# Nanobody design against the putative HTH-type transcriptional regulator YbaQ

Target, YbaQ: MLMHNPPHPGEVLRELCLEPLGLTVTAAAEALGVSRKTLSAVLNGKAGISPEMAIRLSIAFDTSAESWMNQQSQYELWHAEQHRNELNVKKLVAA

Starting nanobody, numbered sequentially along the chain: EVQLVESGGGVVQPGGSLRLSCVASRIDFSLQWWAWYRQTPGNQRDWLATIFTTGKTLYADSVKGRFTVSRDNAKNTVYLQMNSLRPEDTALYYCRDVNSGYWGQGTLVTVSS

Here is the predicted structure of the unmutated complex.
């Protein structure tokens, strides 16, 4: 099911994981085994969740990696859908 | 649209208990992360508890040990069991589907003698 205008996975990570646990970006990056720059890019919506990052998050916060990848996919699909009419695609399967 | 309907709020005496429910529709409930918040007049919503798809839970220090969040994927429902209620727990309580960003409309809890 396609979500309507879902938050970027970085916003979810900040709101659900960092803020509730009182974690700084530096502390969270250290725990995740990534640079502060890498984590900051995700948190600020400049980068998405890679499969490796999804695994790191699943370990650190006892979440499923699939849920993080789904959030990423839902975000990307919503924004691509806003440009549906610009894709110029011919229908090849009859109704 | 996602629809979230909270229920179970009411008036209760200090030390009492209430169980809040949030029924979700038009969403794949089992794939979502669920959270409870509360809001008093003039203040921002305060996070209380989260339950992940794995069943892992997190709690704010102010409610840890008194509140328990749970989920029933078969009923598309998330619960907040509130025990040892205090007057400062009086608030409008919201559930949230964190992945979609949607909020319910809230259910009022009043703790007074």
């Amino acid at each position: 099911m396609l979500m309507h205008n879902p938050p970027h996975p970085g916003e979810v990570l900040r709101e659900l994981c960092l803020e509730p646990l009182g974690l700084t970006v530096t502390a969270a990056a250290e725990a995740l085994g990534v640079s502060r720059k890498t984590l900051s890019a995700v948190l600020n919506g400049k980068a998405g969740i890679s499969p490796e990052m999804a695994i790191r998050l699943s370990i650190a916060f006892d979440t499923s990696a699939e849920s993080w990848m789904n959030q990423q996919s839902q975000y990307e699909l919503w924004h691509a859908e806003q440009h549906r009419n610009e894709l110029n695609v011919k229908k090849l399967v009859a109704a | 649209e996602v629809q979230l309907v909270e229920s179970g709020g009411g008036v209760v005496q200090p030390g009492g208990s209430l169980r809040l429910s949030c029924v979700a529709s038009r969403i794949d409930f089992s794939l979502q992360w669920w959270a409870w918040y509360r809001q008093t007049p003039g203040n921002q919503r305060d996070w209380l508890a989260t339950i992940f798809t794995t069943g892992k839970t997190l709690y704010a220090d102010s409610v840890k040990g008194r509140f328990t969040v749970s989920r029933d994927n078969a009923k598309n429902t998330v619960y907040l069991q509130m025990n040892s209620l205090r007057p400062e727990d009086t608030a409008l309580y919201y559930c949230r589907d964190v992945n979609s960003g949607y909020w319910g409309q809230g259910t009022l809890v009043t703790v007074s003698s």

All structures and outcomes here are computational, so each verdict comes from a prediction and not from an experiment.

## Step 1: S100->R

The change S100->R, in the binder's CDR3, ranked about the same as the starting design, which remained the incumbent, the best design so far. Serine had only grazed the target's N-terminal loop at M3, H4, P6 and P7. Arginine packed against M3, as did the binder's N99, and the binder's Y37 gained packing on target E15. However, binder T54 lost its hydrogen bond to the backbone of target D62, and the gains and the loss may have cancelled.

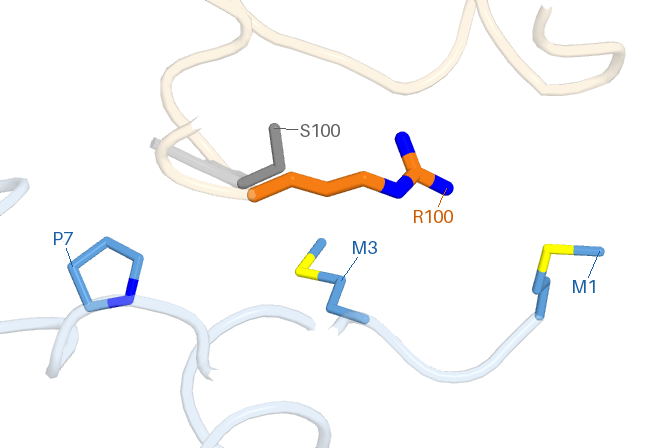
S100->R is shown with target M1, M3 and P7, with the old side chain in gray, the new one in orange and target residues in blue. Each close-up shows one of several predicted models, with close polar atoms joined by dashes; only those that persist from model to model count as bonds in the text.

## Step 2: I27->V

Shortening a CDR1 side chain with I27->V left computed binding essentially unchanged. Both isoleucine and valine just brushed target M1, so the lost carbon probably had little to do at the interface. The incumbent stayed.

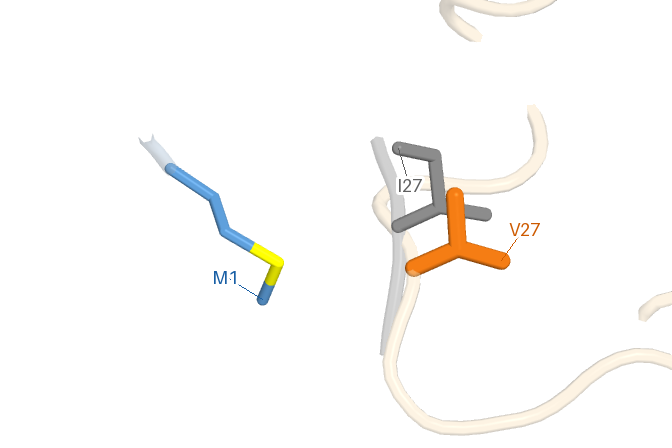
I27->V is shown beside target M1.

## Step 3: Y102->D

With Y102->D in CDR3, the ranking again held level, and the change was not kept. Tyrosine had lain lightly against target H4, whereas aspartate found no lasting partner. Elsewhere, binder I27 settled onto target M1. Replacing an aromatic ring with a small acid is chemically drastic, so the tolerance suggests that this position contributed little in the starting design.

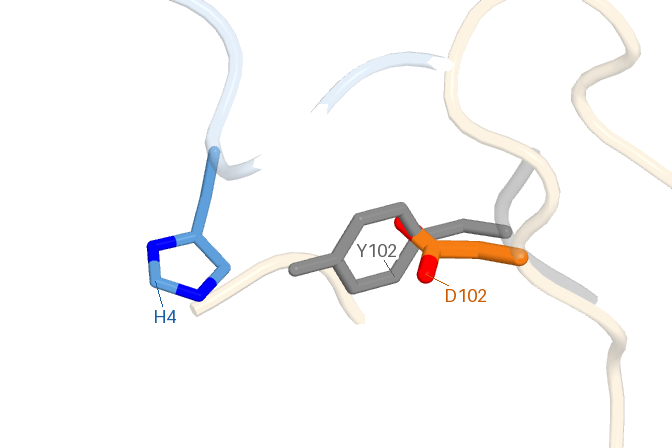
Y102->D is shown beside target H4.

## Step 4: R96->A

The CDR3 change R96->A ranked worse than the incumbent. Arginine had formed a salt bridge with E15, on a target helix. Alanine has neither the charge nor the reach to do so, and the variant could not be placed on the target with confidence. The lost charge pair was the likely cause.

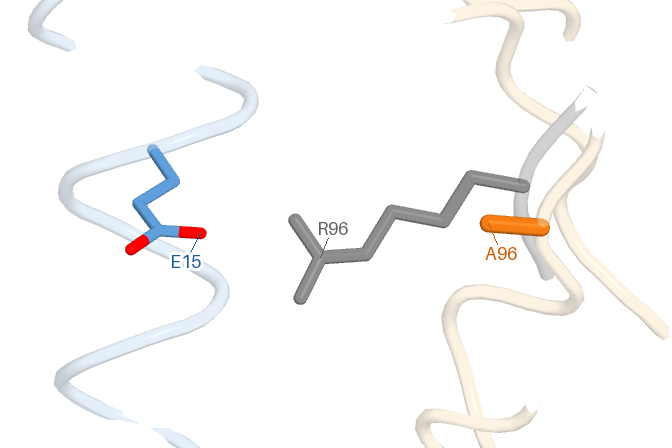
R96->A is shown with target E15.

## Step 5: R96->G

Computed binding also went down with R96->G. Glycine likewise offered nothing to target E15, and no reliable arrangement of the complex emerged. Alanine and glycine differ greatly in backbone freedom, so their shared result pointed to the missing arginine side chain. R96 was retained.

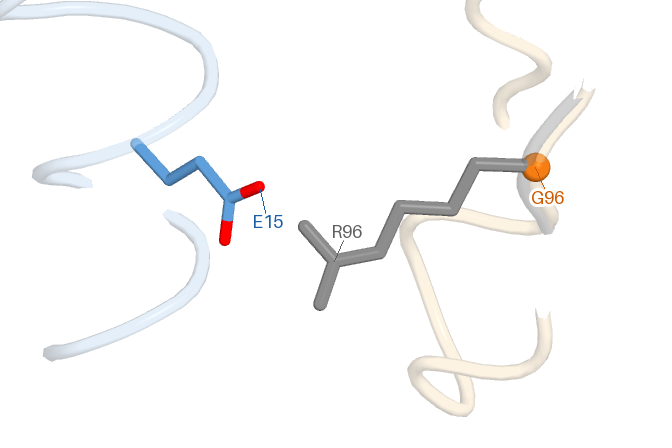
R96->G is shown with target E15, the variant laid onto the earlier design's pose.

## Step 6: S100->W

Putting tryptophan into CDR3 with S100->W made the modelled interaction weaker. The serine's light contact with the target's N-terminal loop gave way to an uncertain placement of the whole binder. Size alone could not explain this, since arginine had been tolerated. A flexible arginine can perhaps bend around its neighbours where a broad, rigid ring cannot. The incumbent kept its serine.

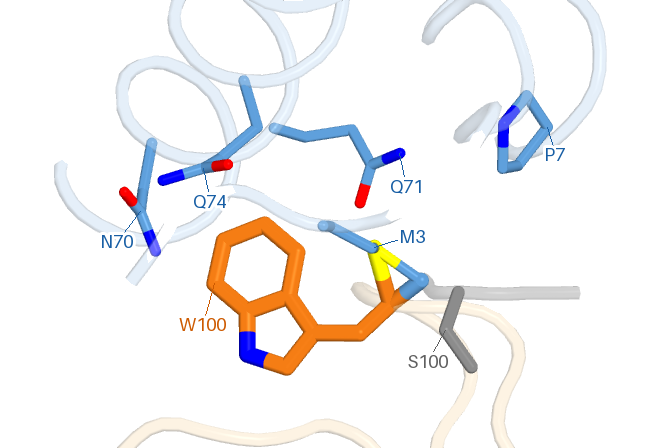
S100->W is shown with target M3, P7, N70, Q71 and Q74.

## Step 7: N99->P

N99->P, one position earlier in CDR3, ranked worse and was dropped. Asparagine had hydrogen-bonded to target Q71 through both its side chain and its backbone. Proline lacks the side-chain amide and the backbone NH, and it also constrains the loop. The variant had no dependable pose, and any of these differences could have been responsible.

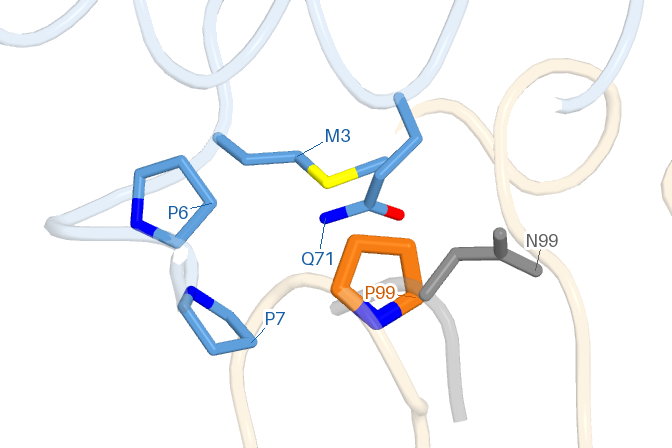
N99->P is shown with target M3, P6, P7 and Q71.

## Step 8: I27->P

In CDR1, I27->P made no appreciable difference to computed binding, and the incumbent stood. The faint contact with target M1 disappeared, and nothing steady replaced it. With valine and proline both tolerated, position 27 appeared peripheral to the interface.

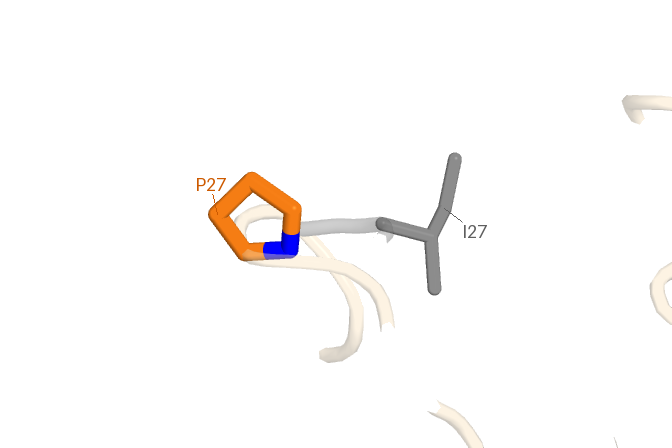
I27->P is shown with the old binder laid onto the new pose, and no target residue is close enough to be drawn.

## Step 9: S100->G

Removing a CDR3 side chain with S100->G ranked better, and this design became the incumbent. Glycine still skimmed target M3, P6 and P7, though no longer H4. Over in CDR2, the binder's F52 gained packing on target L16.

Glycine made no new contact of its own, so the benefit was probably indirect. It can adopt backbone angles that are unfavorable for serine, arginine and tryptophan, and may have let the loop sit more comfortably.

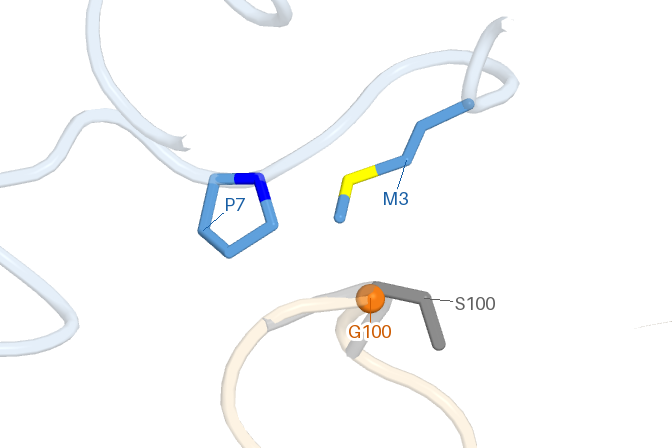
S100->G is shown with target M3 and P7.

## Step 10: V98->P

The modelled interaction became much weaker with V98->P in CDR3. In the incumbent, valine rested against E15 and L16 on the target helix, while the proline variant had no trustworthy pose. The two residues are similar in size, which suggests that the trouble lay in proline's shape or its restriction of the backbone. Valine stayed.

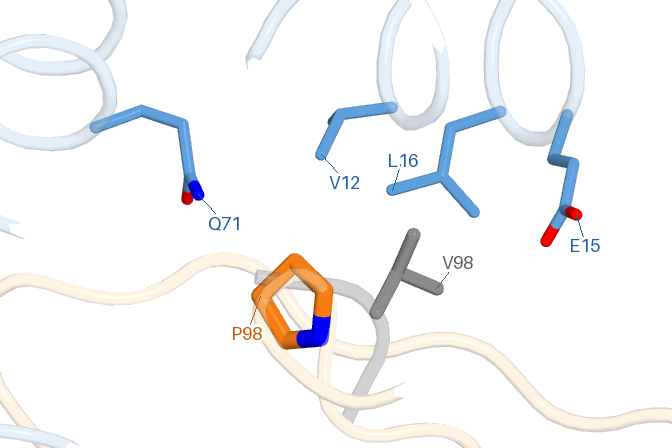
V98->P is shown with target V12, E15, L16 and Q71.

## Step 11: Q32->P

Computed binding went down with the CDR1 change Q32->P, which was discarded. Glutamine had made only glancing contact with target M3, yet the variant's placement became uncertain. So small a contact did not explain the result. Proline may have disturbed the backbone next to the binder's W33, which lay against a largely hydrophobic patch of the target.

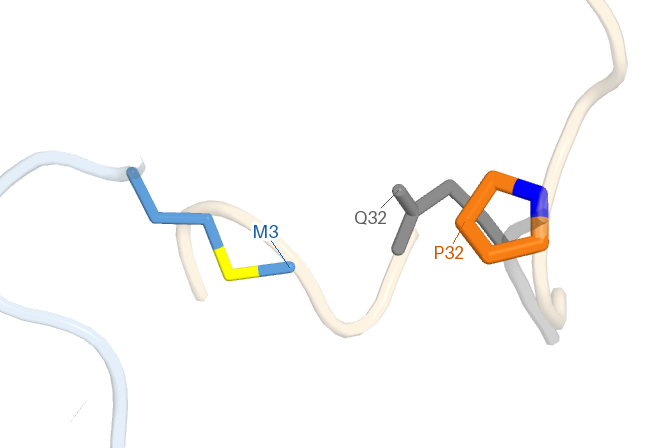
Q32->P is shown with target M3, the variant laid onto the earlier design's pose.

## Step 12: V98->Y

V98->Y ranked far worse than the incumbent and was not carried forward. Valine's packing on target E15 and L16 gave way to a complex that could not be modelled confidently. Tyrosine may have been too large for the space against the helix. Together with the proline result, this suggested a need for both a compact side chain and an ordinary backbone.

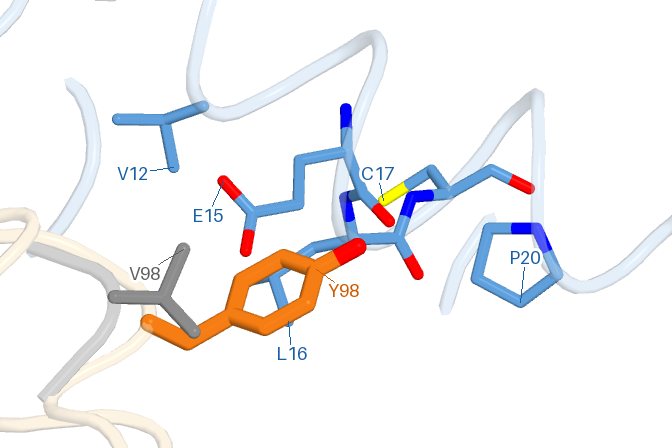
V98->Y is shown with target V12, E15, L16, C17 and P20, the variant laid onto the earlier design's pose.

## Step 13: T53->D

Introducing an acid into CDR2 with T53->D made the modelled interaction much stronger. Threonine had scarcely reached target S67. Aspartate formed hydrogen bonds to both the backbone and the side chain of target S64, a loop residue just ahead of a helix. A carboxylate suits such a site because it can accept bonds from a backbone NH and a hydroxyl together.

The neighbouring contacts also shifted. Binder L31 gained packing on target E66 and N70, plus a backbone hydrogen bond to S67. Binder W33 lost packing on target L16 and S67, and binder F52 also left L16. The new polar anchor and the engagement of CDR1 apparently outweighed these losses. The design with G100 and D53 became the incumbent.

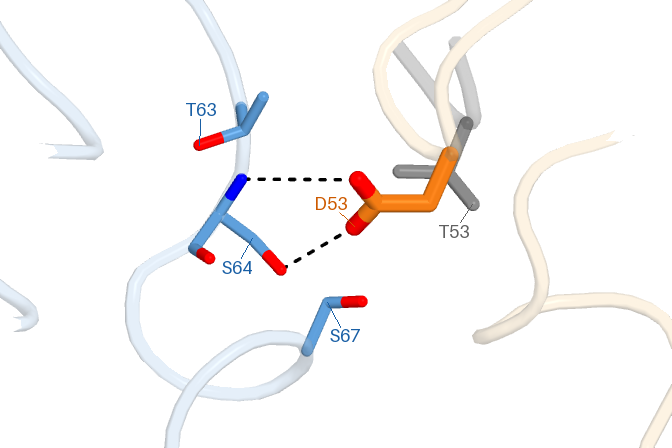
T53->D is shown with target T63, S64 and S67.

## Step 14: T50->V

Computed binding went up with T50->V, also in CDR2. Both residues packed on target L16, but valine carries a methyl group where threonine has a hydroxyl. A leucine side chain offers no hydrogen-bond partner, so a nonpolar neighbour of nearly the same shape was plausibly the better match. The binder's framework W47 also gained packing on target L16, and its L58 on target L21. V50 joined G100 and D53 in the incumbent.

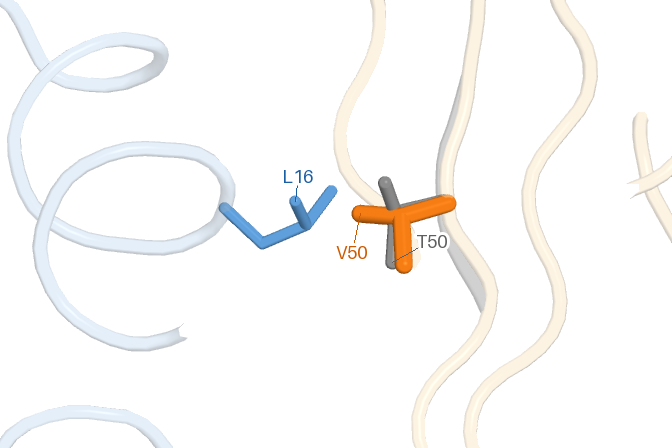
T50->V is shown with target L16.

## Step 15: V98->Y

Made on the incumbent that now carried D53 and V50, V98->Y ranked far worse, as it had before. This time the contacts could be read. Tyrosine kept valine's packing on target V12 and L16, and added both packing and a hydrogen bond with E15. However, binder W47 came off target L16, and binder N99 lost a hydrogen bond to target S67.

The larger ring seems to have made its own contacts at its neighbours' expense, showing that a well-connected side chain can still harm a design. Valine was kept.

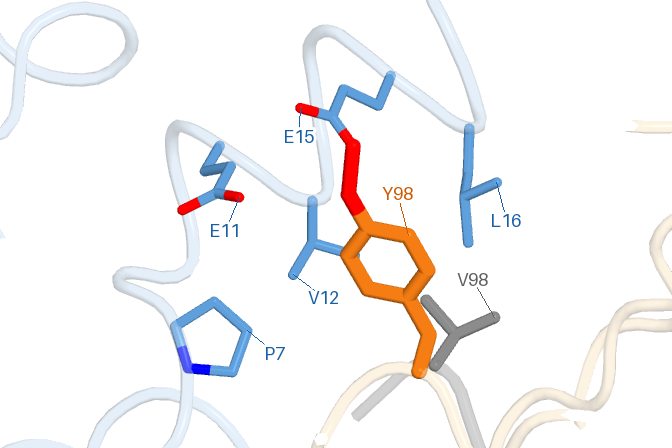
V98->Y is shown with target P7, E11, V12, E15 and L16.

## Step 16: L58->F

The CDR2 change L58->F sent computed binding sharply down, and the incumbent stayed. Phenylalanine packed on target L21 as leucine had, but contacts moved elsewhere. Binder L31 left target N70, while binder W33 lost its packing on C17 and exchanged a hydrogen bond to S67 for packing. Binder D53 gained a hydrogen bond to target S67, and binder N99 a backbone hydrogen bond to Q71.

The bulkier ring may have nudged the binder out of its preferred fit, although these mixed changes did not clearly account for so large a drop.

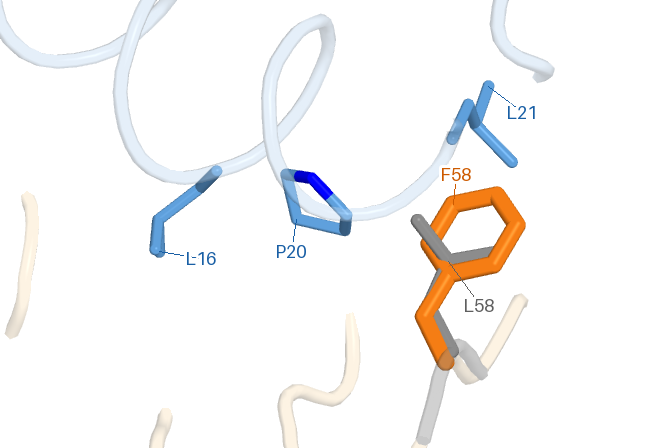
L58->F is shown with target L16, P20 and L21.

## Step 17: F52->I

With F52->I in CDR2, the modelled interaction was far weaker. Phenylalanine had packed on target C17 and T63. Isoleucine kept T63 but met L16 in place of C17. The binder's W33 also lost C17, its W47 lost L16, and its L31 lost N70.

New packing of binder W33 on target S67 and of binder R96 on E15 did not compensate, nor did a backbone hydrogen bond from binder N99 to target Q71. Being hydrophobic was apparently not enough here, and the flat ring probably filled a space that a branched side chain could not. F52 was retained.

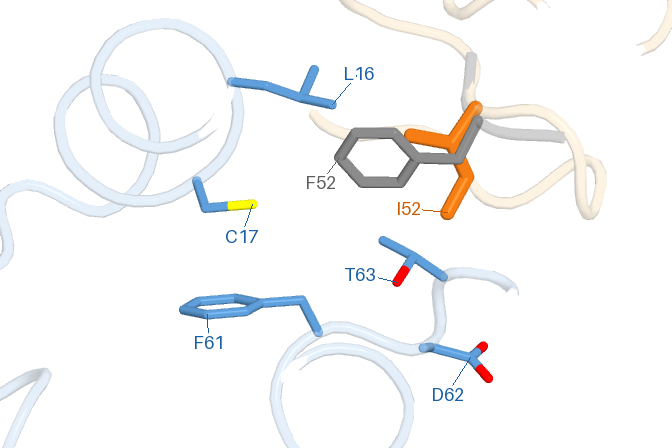
F52->I is shown with target L16, C17, F61, D62 and T63.

## The final design

The best design overall came from step 14 and carried S100->G, T53->D and T50->V. It ranked far better than the starting nanobody, and its interface was predicted with confidence.

Final sequence: EVQLVESGGGVVQPGGSLRLSCVASRIDFSLQWWAWYRQTPGNQRDWLAVIFDTGKTLYADSVKGRFTVSRDNAKNTVYLQMNSLRPEDTALYYCRDVNGGYWGQGTLVTVSS

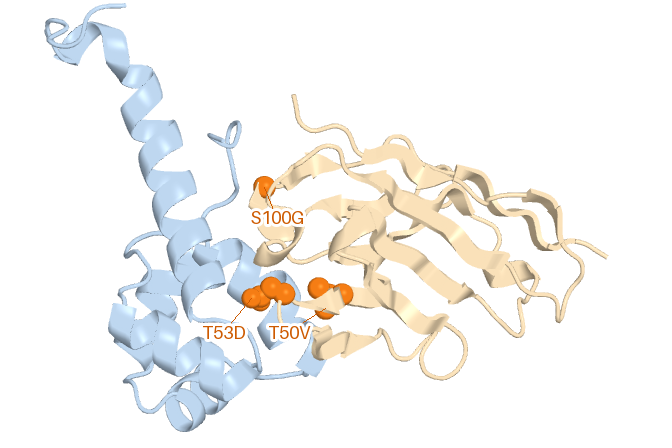
The whole final complex is shown with the target in pale blue, the binder in pale orange and the side chains that differ from the start as orange spheres.

## What the predictions favor against YbaQ

The predictions favor a closely fitted hydrophobic centre over target V12, L16, C17, P20, L21, T63 and W68. In the final design, the binder covered this surface with W33, W47, V50, F52, L58 and V98. The preferred side chains were a small nonpolar one at 50, an aromatic ring at 52, leucine rather than phenylalanine at 58, and a compact valine at 98. The two tryptophans were never varied, so their importance rests on contacts alone.

Around that centre, the predictions favor specific polar partners: arginine at binder position 96 for target E15, and aspartate at 53 for target S64. The binder's N99 met target S67 and Q71, its T54 and K56 met D62, and its L31 lay along E66, S67 and N70. Glycine was the best residue tried at binder position 100. Positions 27 and 102 were tolerant in the starting design, although Y102 packed on target H4 and hydrogen-bonded to its backbone in the final one.

The changes to avoid in the binder, by these predictions, are stripping the side chain from R96, swapping the F52 ring for isoleucine, adding aromatic bulk at 58, 98 or 100, and placing proline at 32, 98 or 99.